Q: The target is Ribonuclease VapC: MWLLDTNICVYLLNGNEHLKQKVRKTGVQNLAVSNAVLAELYFGAYNSTKVKANIATIESFRKHLTIFADSVESARQFGKIKADLKRQGKRIEDFDILVASIALANKCRLVTHNTNHFARIAGLHVEDWLASP

The starting minibinder is: DPDDDFDLDGPDDDFEDLPDRDAYVRRIRRFIYRHQDDPDIINRAYRRVRRQYRRARRRGAPRDFVDELRDHYRFLAILADDPDEDDVYDFQ

A: Every structure and outcome here is a computed prediction, with no binding measurements behind it.

Q: The first mutant is Q36Y with D71Q. Binder Gln36 hydrogen-bonds to target Val28 and Gln29, and Asp71 forms a salt bridge with target Lys63. Is it an improvement?

A: No, it's a predicted step backward, so the starting design stays. Tyr36 rests on the same patch without hydrogen bonds, and Gln71 trades the salt bridge for a hydrogen bond. Tyrosine may be too bulky here, though either mutation could be responsible.

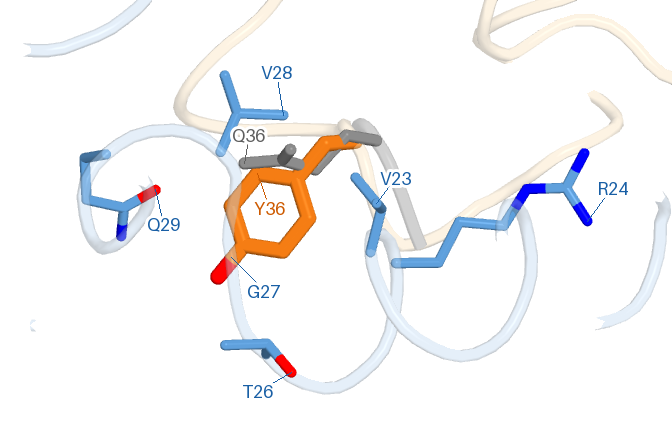
Q36Y near target Val28 and Gln29, with the old side chain gray, the new one orange and target residues blue. Only one of the repeated predictions is pictured each time, with dashes for its possible hydrogen bonds; the discussion ignores those that don't recur across predictions.

Q: Binder Arg29 hydrogen-bonds to the backbone of target Lys63, and Phe75 sits against target Val28, Ser60, Phe61 and His64. Do R29K and F75N make the binder stick better?

A: No, predicted binding is far worse, and the binder cannot be placed reliably. Losing a ring from that largely hydrophobic patch is the likelier cause.

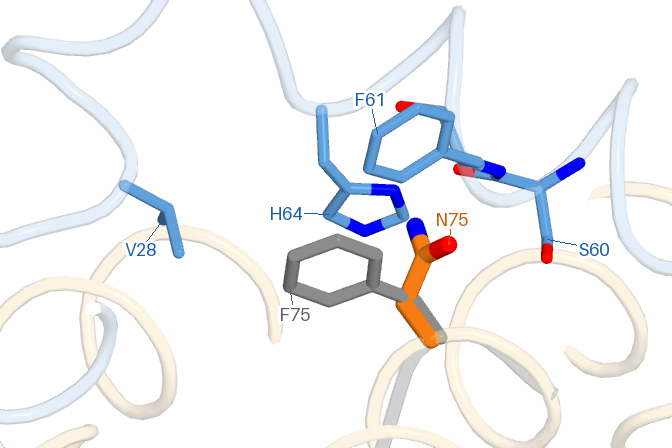
F75N, overlaid on the earlier pose, near target Val28, Phe61 and His64.

Q: Binder Tyr33 touches target Val28 and Gln29 and hydrogen-bonds to His64's backbone. Binder Asp81 pairs with target Arg24, near the like-charged Glu17. Tell me if Y33N with D81R compromises binding.

A: No, predicted binding is intact but no better, so neither is kept. Both new residues only graze the target. Added contacts, including binder Pro39 against target Arg24, may compensate.

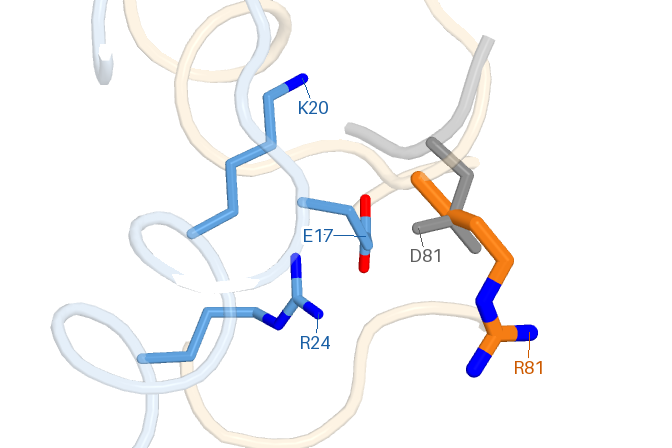
D81R near target Glu17, Lys20 and Arg24.

Q: Binder Tyr33 has those same contacts, while Asp37 only brushes target Arg24. With Y33L and D37Y, would the complex be more or less stable?

A: About equally stable in the prediction, so the start stands. Leu33 makes little contact, while Tyr37 leans on target Arg24 and Lys25. Tyr33 appears replaceable.

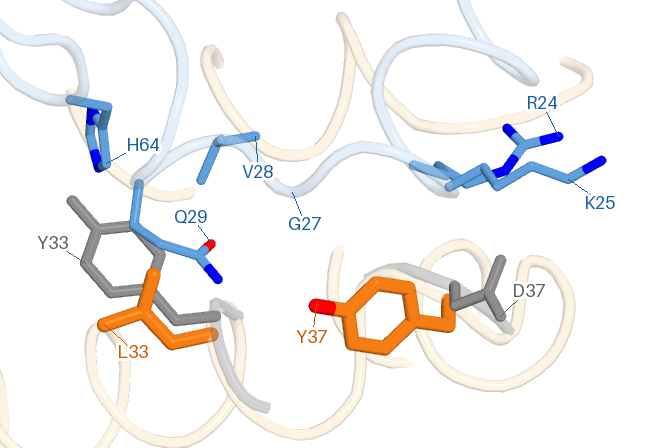
Y33L and D37Y near target Arg24, Lys25, Val28 and Gln29.

Q: Binder Gln36 hydrogen-bonds to target Val28 and Gln29. Binder Tyr89 lies against target Leu13, Asn54, Thr57 and Ile58, hydrogen-bonding to the backbones of Leu13, Leu41 and Ala45. Verdict on Q36V with Y89F?

A: Predicted to be beneficial, and this becomes the best design so far. Val36 touches target Val28, and Phe89 keeps most of tyrosine's packing without its hydrogen bonds. Nonpolar contact may matter more at these sites, though neither mutation can be credited alone.

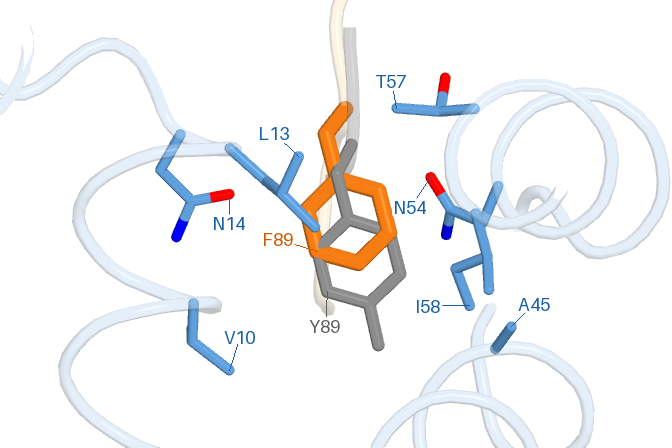
Y89F near target Leu13, Asn54, Thr57 and Ile58.

Q: Binder Phe75 covers the patch around target Phe61, while Leu79 touches target Val23 and bonds through its backbone to Arg24. Is F75Q with L79I an improvement over the best design so far?

A: No, it's a large predicted step backward, with no dependable binding arrangement. Again, a polar replacement for Phe75 is the main suspect.

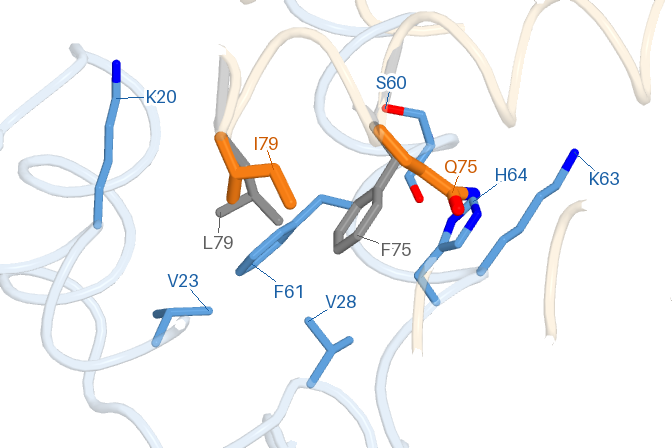
F75Q and L79I, overlaid on the earlier pose, near target Val23, Val28 and Phe61.

Q: Binder Phe89 covers target Leu13 and Ile58, and Phe91 touches target Val10 and Gly44. Do F89R and F91Y tighten the grip?

A: No, they make predicted binding worse. Arg89 gives up Leu13 and Ile58 to Tyr91 and approaches target Lys50. Charge repulsion and the lost ring plausibly both hurt.

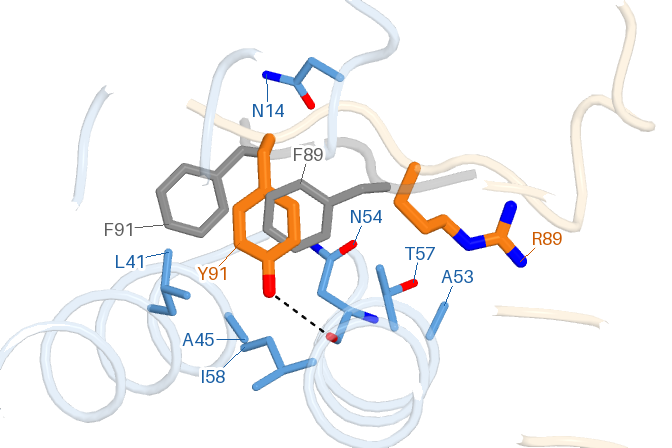
F89R and F91Y near target Asn54, Thr57 and Ile58.

Q: Binder Asp37 and Val88 skim target Arg24 and Thr57 respectively, and Asp71 pairs with target Lys63. Tell me if D37G, D71N and V88R together compromise binding.

A: They don't; they strengthen predicted binding, and all are kept. Asn71 touches target Ser60 and lacks the salt bridge, Gly37 hardly reaches the target, and Arg88 has no lasting contact. Binder Phe91 gains target Asn54, but the contacts don't clearly explain the improvement.

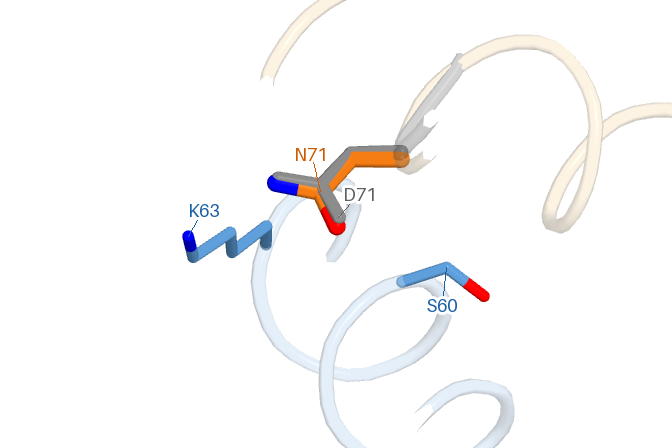
D71N near target Ser60 and Lys63.

Q: Binder Ala80 bonds through its backbone to target Lys20, and Phe91 touches target Val10, Gly44, Ala45 and Asn54. Would A80S with F91M make the complex more or less stable?

A: More stable, as modelled, and both carry forward. Ser80 keeps the bond. Met91 rests on target Val10, Gly44 and Ala45 and adds a backbone hydrogen bond to Asn14. Its flexible chain may fit better, although Ser80 could contribute.

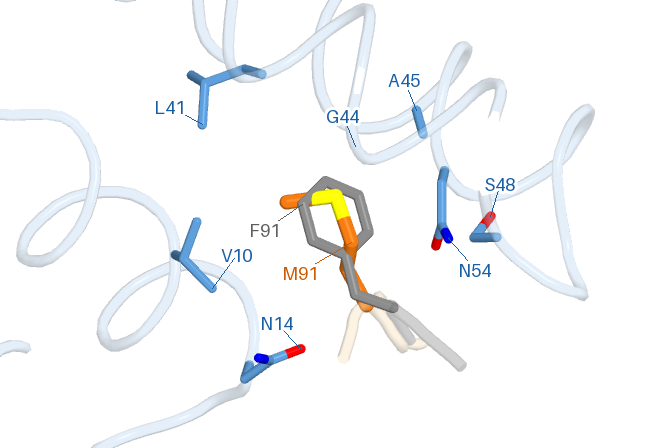
F91M near target Val10, Asn14, Gly44 and Ala45.

Q: Binder Asp1 and Glu68 have no consistent target contact. Verdict on D1G with E68G?

A: Neutral in the prediction, and not kept. The glycines don't engage the target either, which probably explains it.

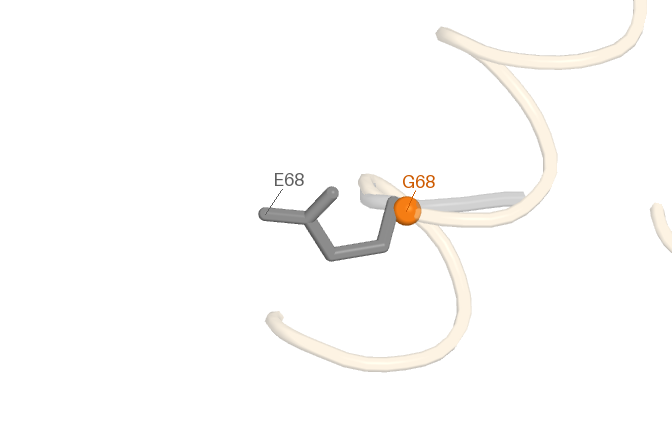
E68G, with no target residue close enough to draw.

Q: Binder Asn71 now touches target Ser60 and Lys63, and Met91 lies on target Val10, Gly44 and Ala45. Is N71D with M91Y an improvement?

A: No, it's a predicted step backward, although Asp71 restores the salt bridge. Tyr91 hydrogen-bonds to the backbones of target Glu40 and Gly44 but loses Ala45 and Asn14. A rigid, polar-tipped ring may fit less well than methionine.

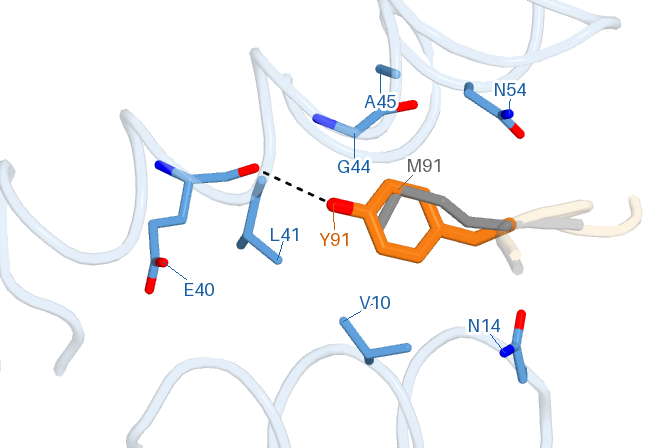
M91Y near target Val10, Glu40 and Gly44.

Q: Binder Phe89 covers target Leu13 and Ile58, and Met91 reaches target Val10. Do F89T and M91H make the binder stick better?

A: No, predicted binding is much worse. Thr89 keeps target Leu13 and Thr57 but loses Ile58. His91 picks up Ile58 and new hydrogen bonds but leaves Val10. Polar groups seem poor substitutes for hydrophobic ones here.

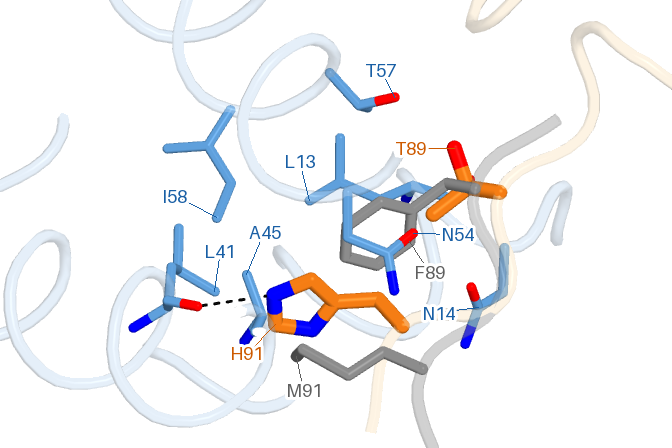
F89T and M91H near target Leu13, Leu41, Ala45 and Ile58.

Q: Binder Gly10 and Pro11 sit in a loop with no lasting target contact. Tell me if G10A with P11D compromises binding.

A: No, predicted binding is about the same, and neither is kept. Ala10 and Asp11 also stay off the target, so this loop probably matters little to the interface.

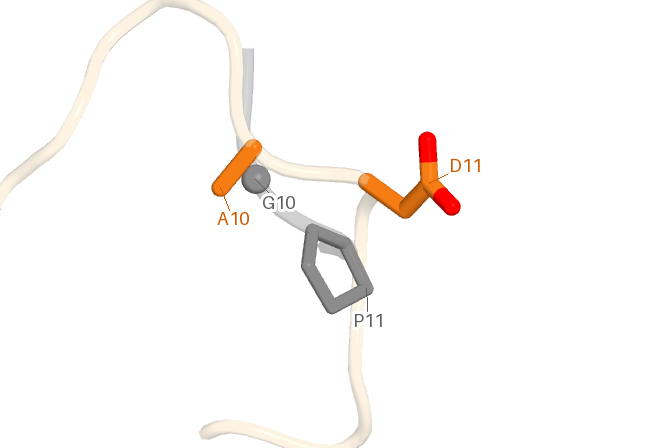
G10A and P11D, with no target residue close enough to draw.

Q: Binder Asn71 meets target Ser60 and Lys63, and Met91 meets target Val10, Gly44 and Ala45. With N71Y and M91Q, would the complex be more or less stable?

A: Far less stable, as predicted by the model. Tyr71 keeps both neighbours, while Gln91 loses Val10 and Ala45. Glutamine is about methionine's size, so its polarity may be the problem, though tyrosine's bulk could also matter.

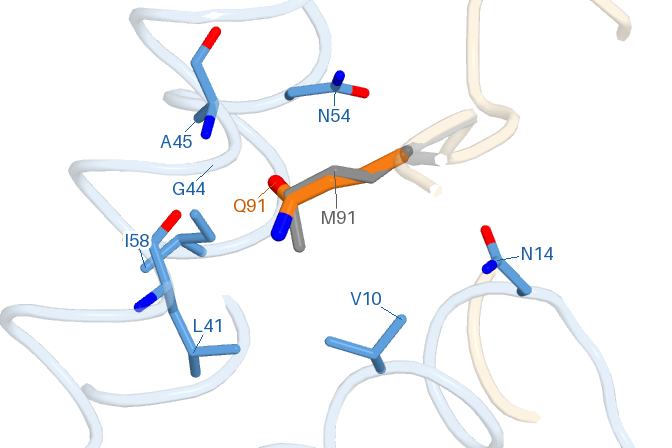
M91Q near target Val10, Asn14, Gly44 and Ala45.

Q: In the binder's tail, Phe89 covers target Leu13 and Ile58, Asp90 touches target Lys50, and Met91 reaches target Val10 and Asn14. Verdict on F89L, D90L and M91F?

A: Strongly detrimental in the prediction. Leu90 keeps aspartate's contacts, but Leu89 falls short of Ile58, and Phe91 loses Val10 and Asn14. Shape seems to matter as well as hydrophobicity, and removing the negative charge beside Lys50 may also hurt.

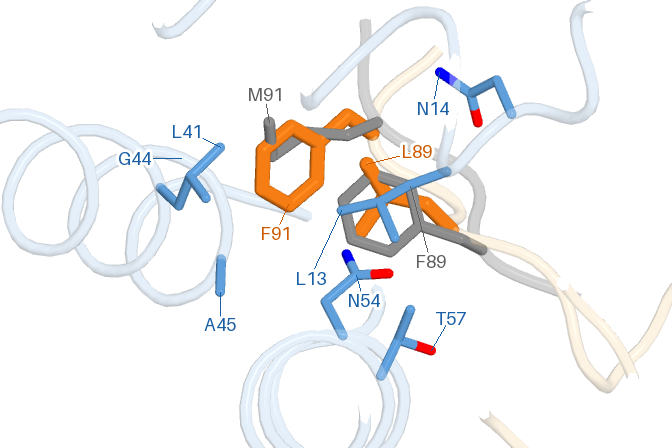
F89L and M91F near target Leu13, Leu41, Ala45 and Asn54.

Q: Binder Ile78, on the third helix, sits against target Leu13, Thr57 and Phe61, while Gln92 has no consistent contact. Is I78V with Q92R an improvement?

A: No, it's a predicted step backward. Val78 keeps only Leu13. Arg92 bonds through its backbone to target Thr49, while binder Met91 loses target Val10 and Asn14. The shorter valine, a shifted tail or both could be responsible.

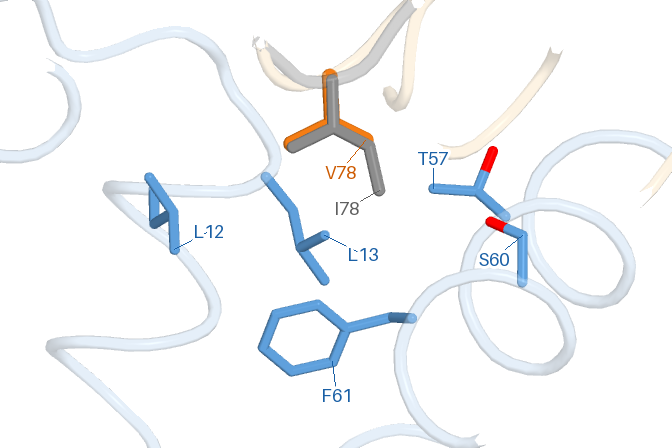
I78V near target Leu13, Thr57 and Phe61.

Q: Binder Val36 touches target Val28, and Pro39, in the second helix, touches target Arg24. Do V36I and P39W make the binder stick better?

A: No, predicted binding is far worse. Both positions keep their partners, but binder His72 loses its packing against target His64, and Phe75 loses target Leu65. The extra bulk may nudge the binder out of place.

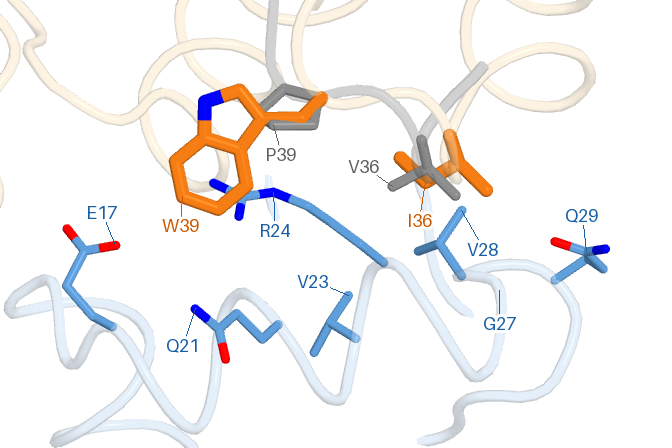
V36I and P39W near target Arg24 and Val28.

Q: Which design is best overall?

A: The one carrying Q36V, D37G, D71N, A80S, V88R, Y89F and F91M. It is predicted to bind far better than the start, with a confidently modelled interface. Its sequence is: DPDDDFDLDGPDDDFEDLPDRDAYVRRIRRFIYRHVGDPDIINRAYRRVRRQYRRARRRGAPRDFVDELRNHYRFLAILSDDPDEDDRFDMQ

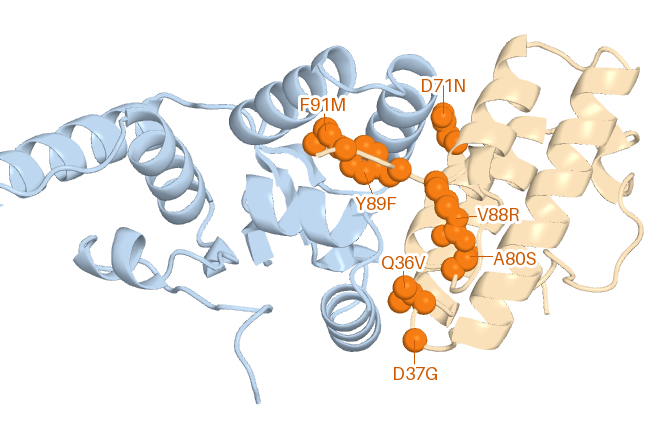
The final complex, with the target pale blue, the binder pale orange and side chains that differ from the start as orange spheres.

Q: What does this target want from a binder?

A: The predictions favor well-fitted hydrophobic side chains on the binder's third helix and tail. On the helix, that means a phenylalanine at 75 against target Val28, Phe61 and His64, and an isoleucine at 78 spanning target Leu13 and Phe61. In the tail, it means a phenylalanine at 89 over target Leu13 and Ile58, and a flexible methionine at 91 on target Val10, Gly44 and Ala45. A compact valine suits binder position 36, and a neutral asparagine serves at 71 without a salt bridge.

They disfavor polar replacements at 75, 89 and 91, smaller residues at 78 and 89, rings at 91, and added bulk around 36 and 39. Every mutant combines mutations, so each of these preferences is an inference.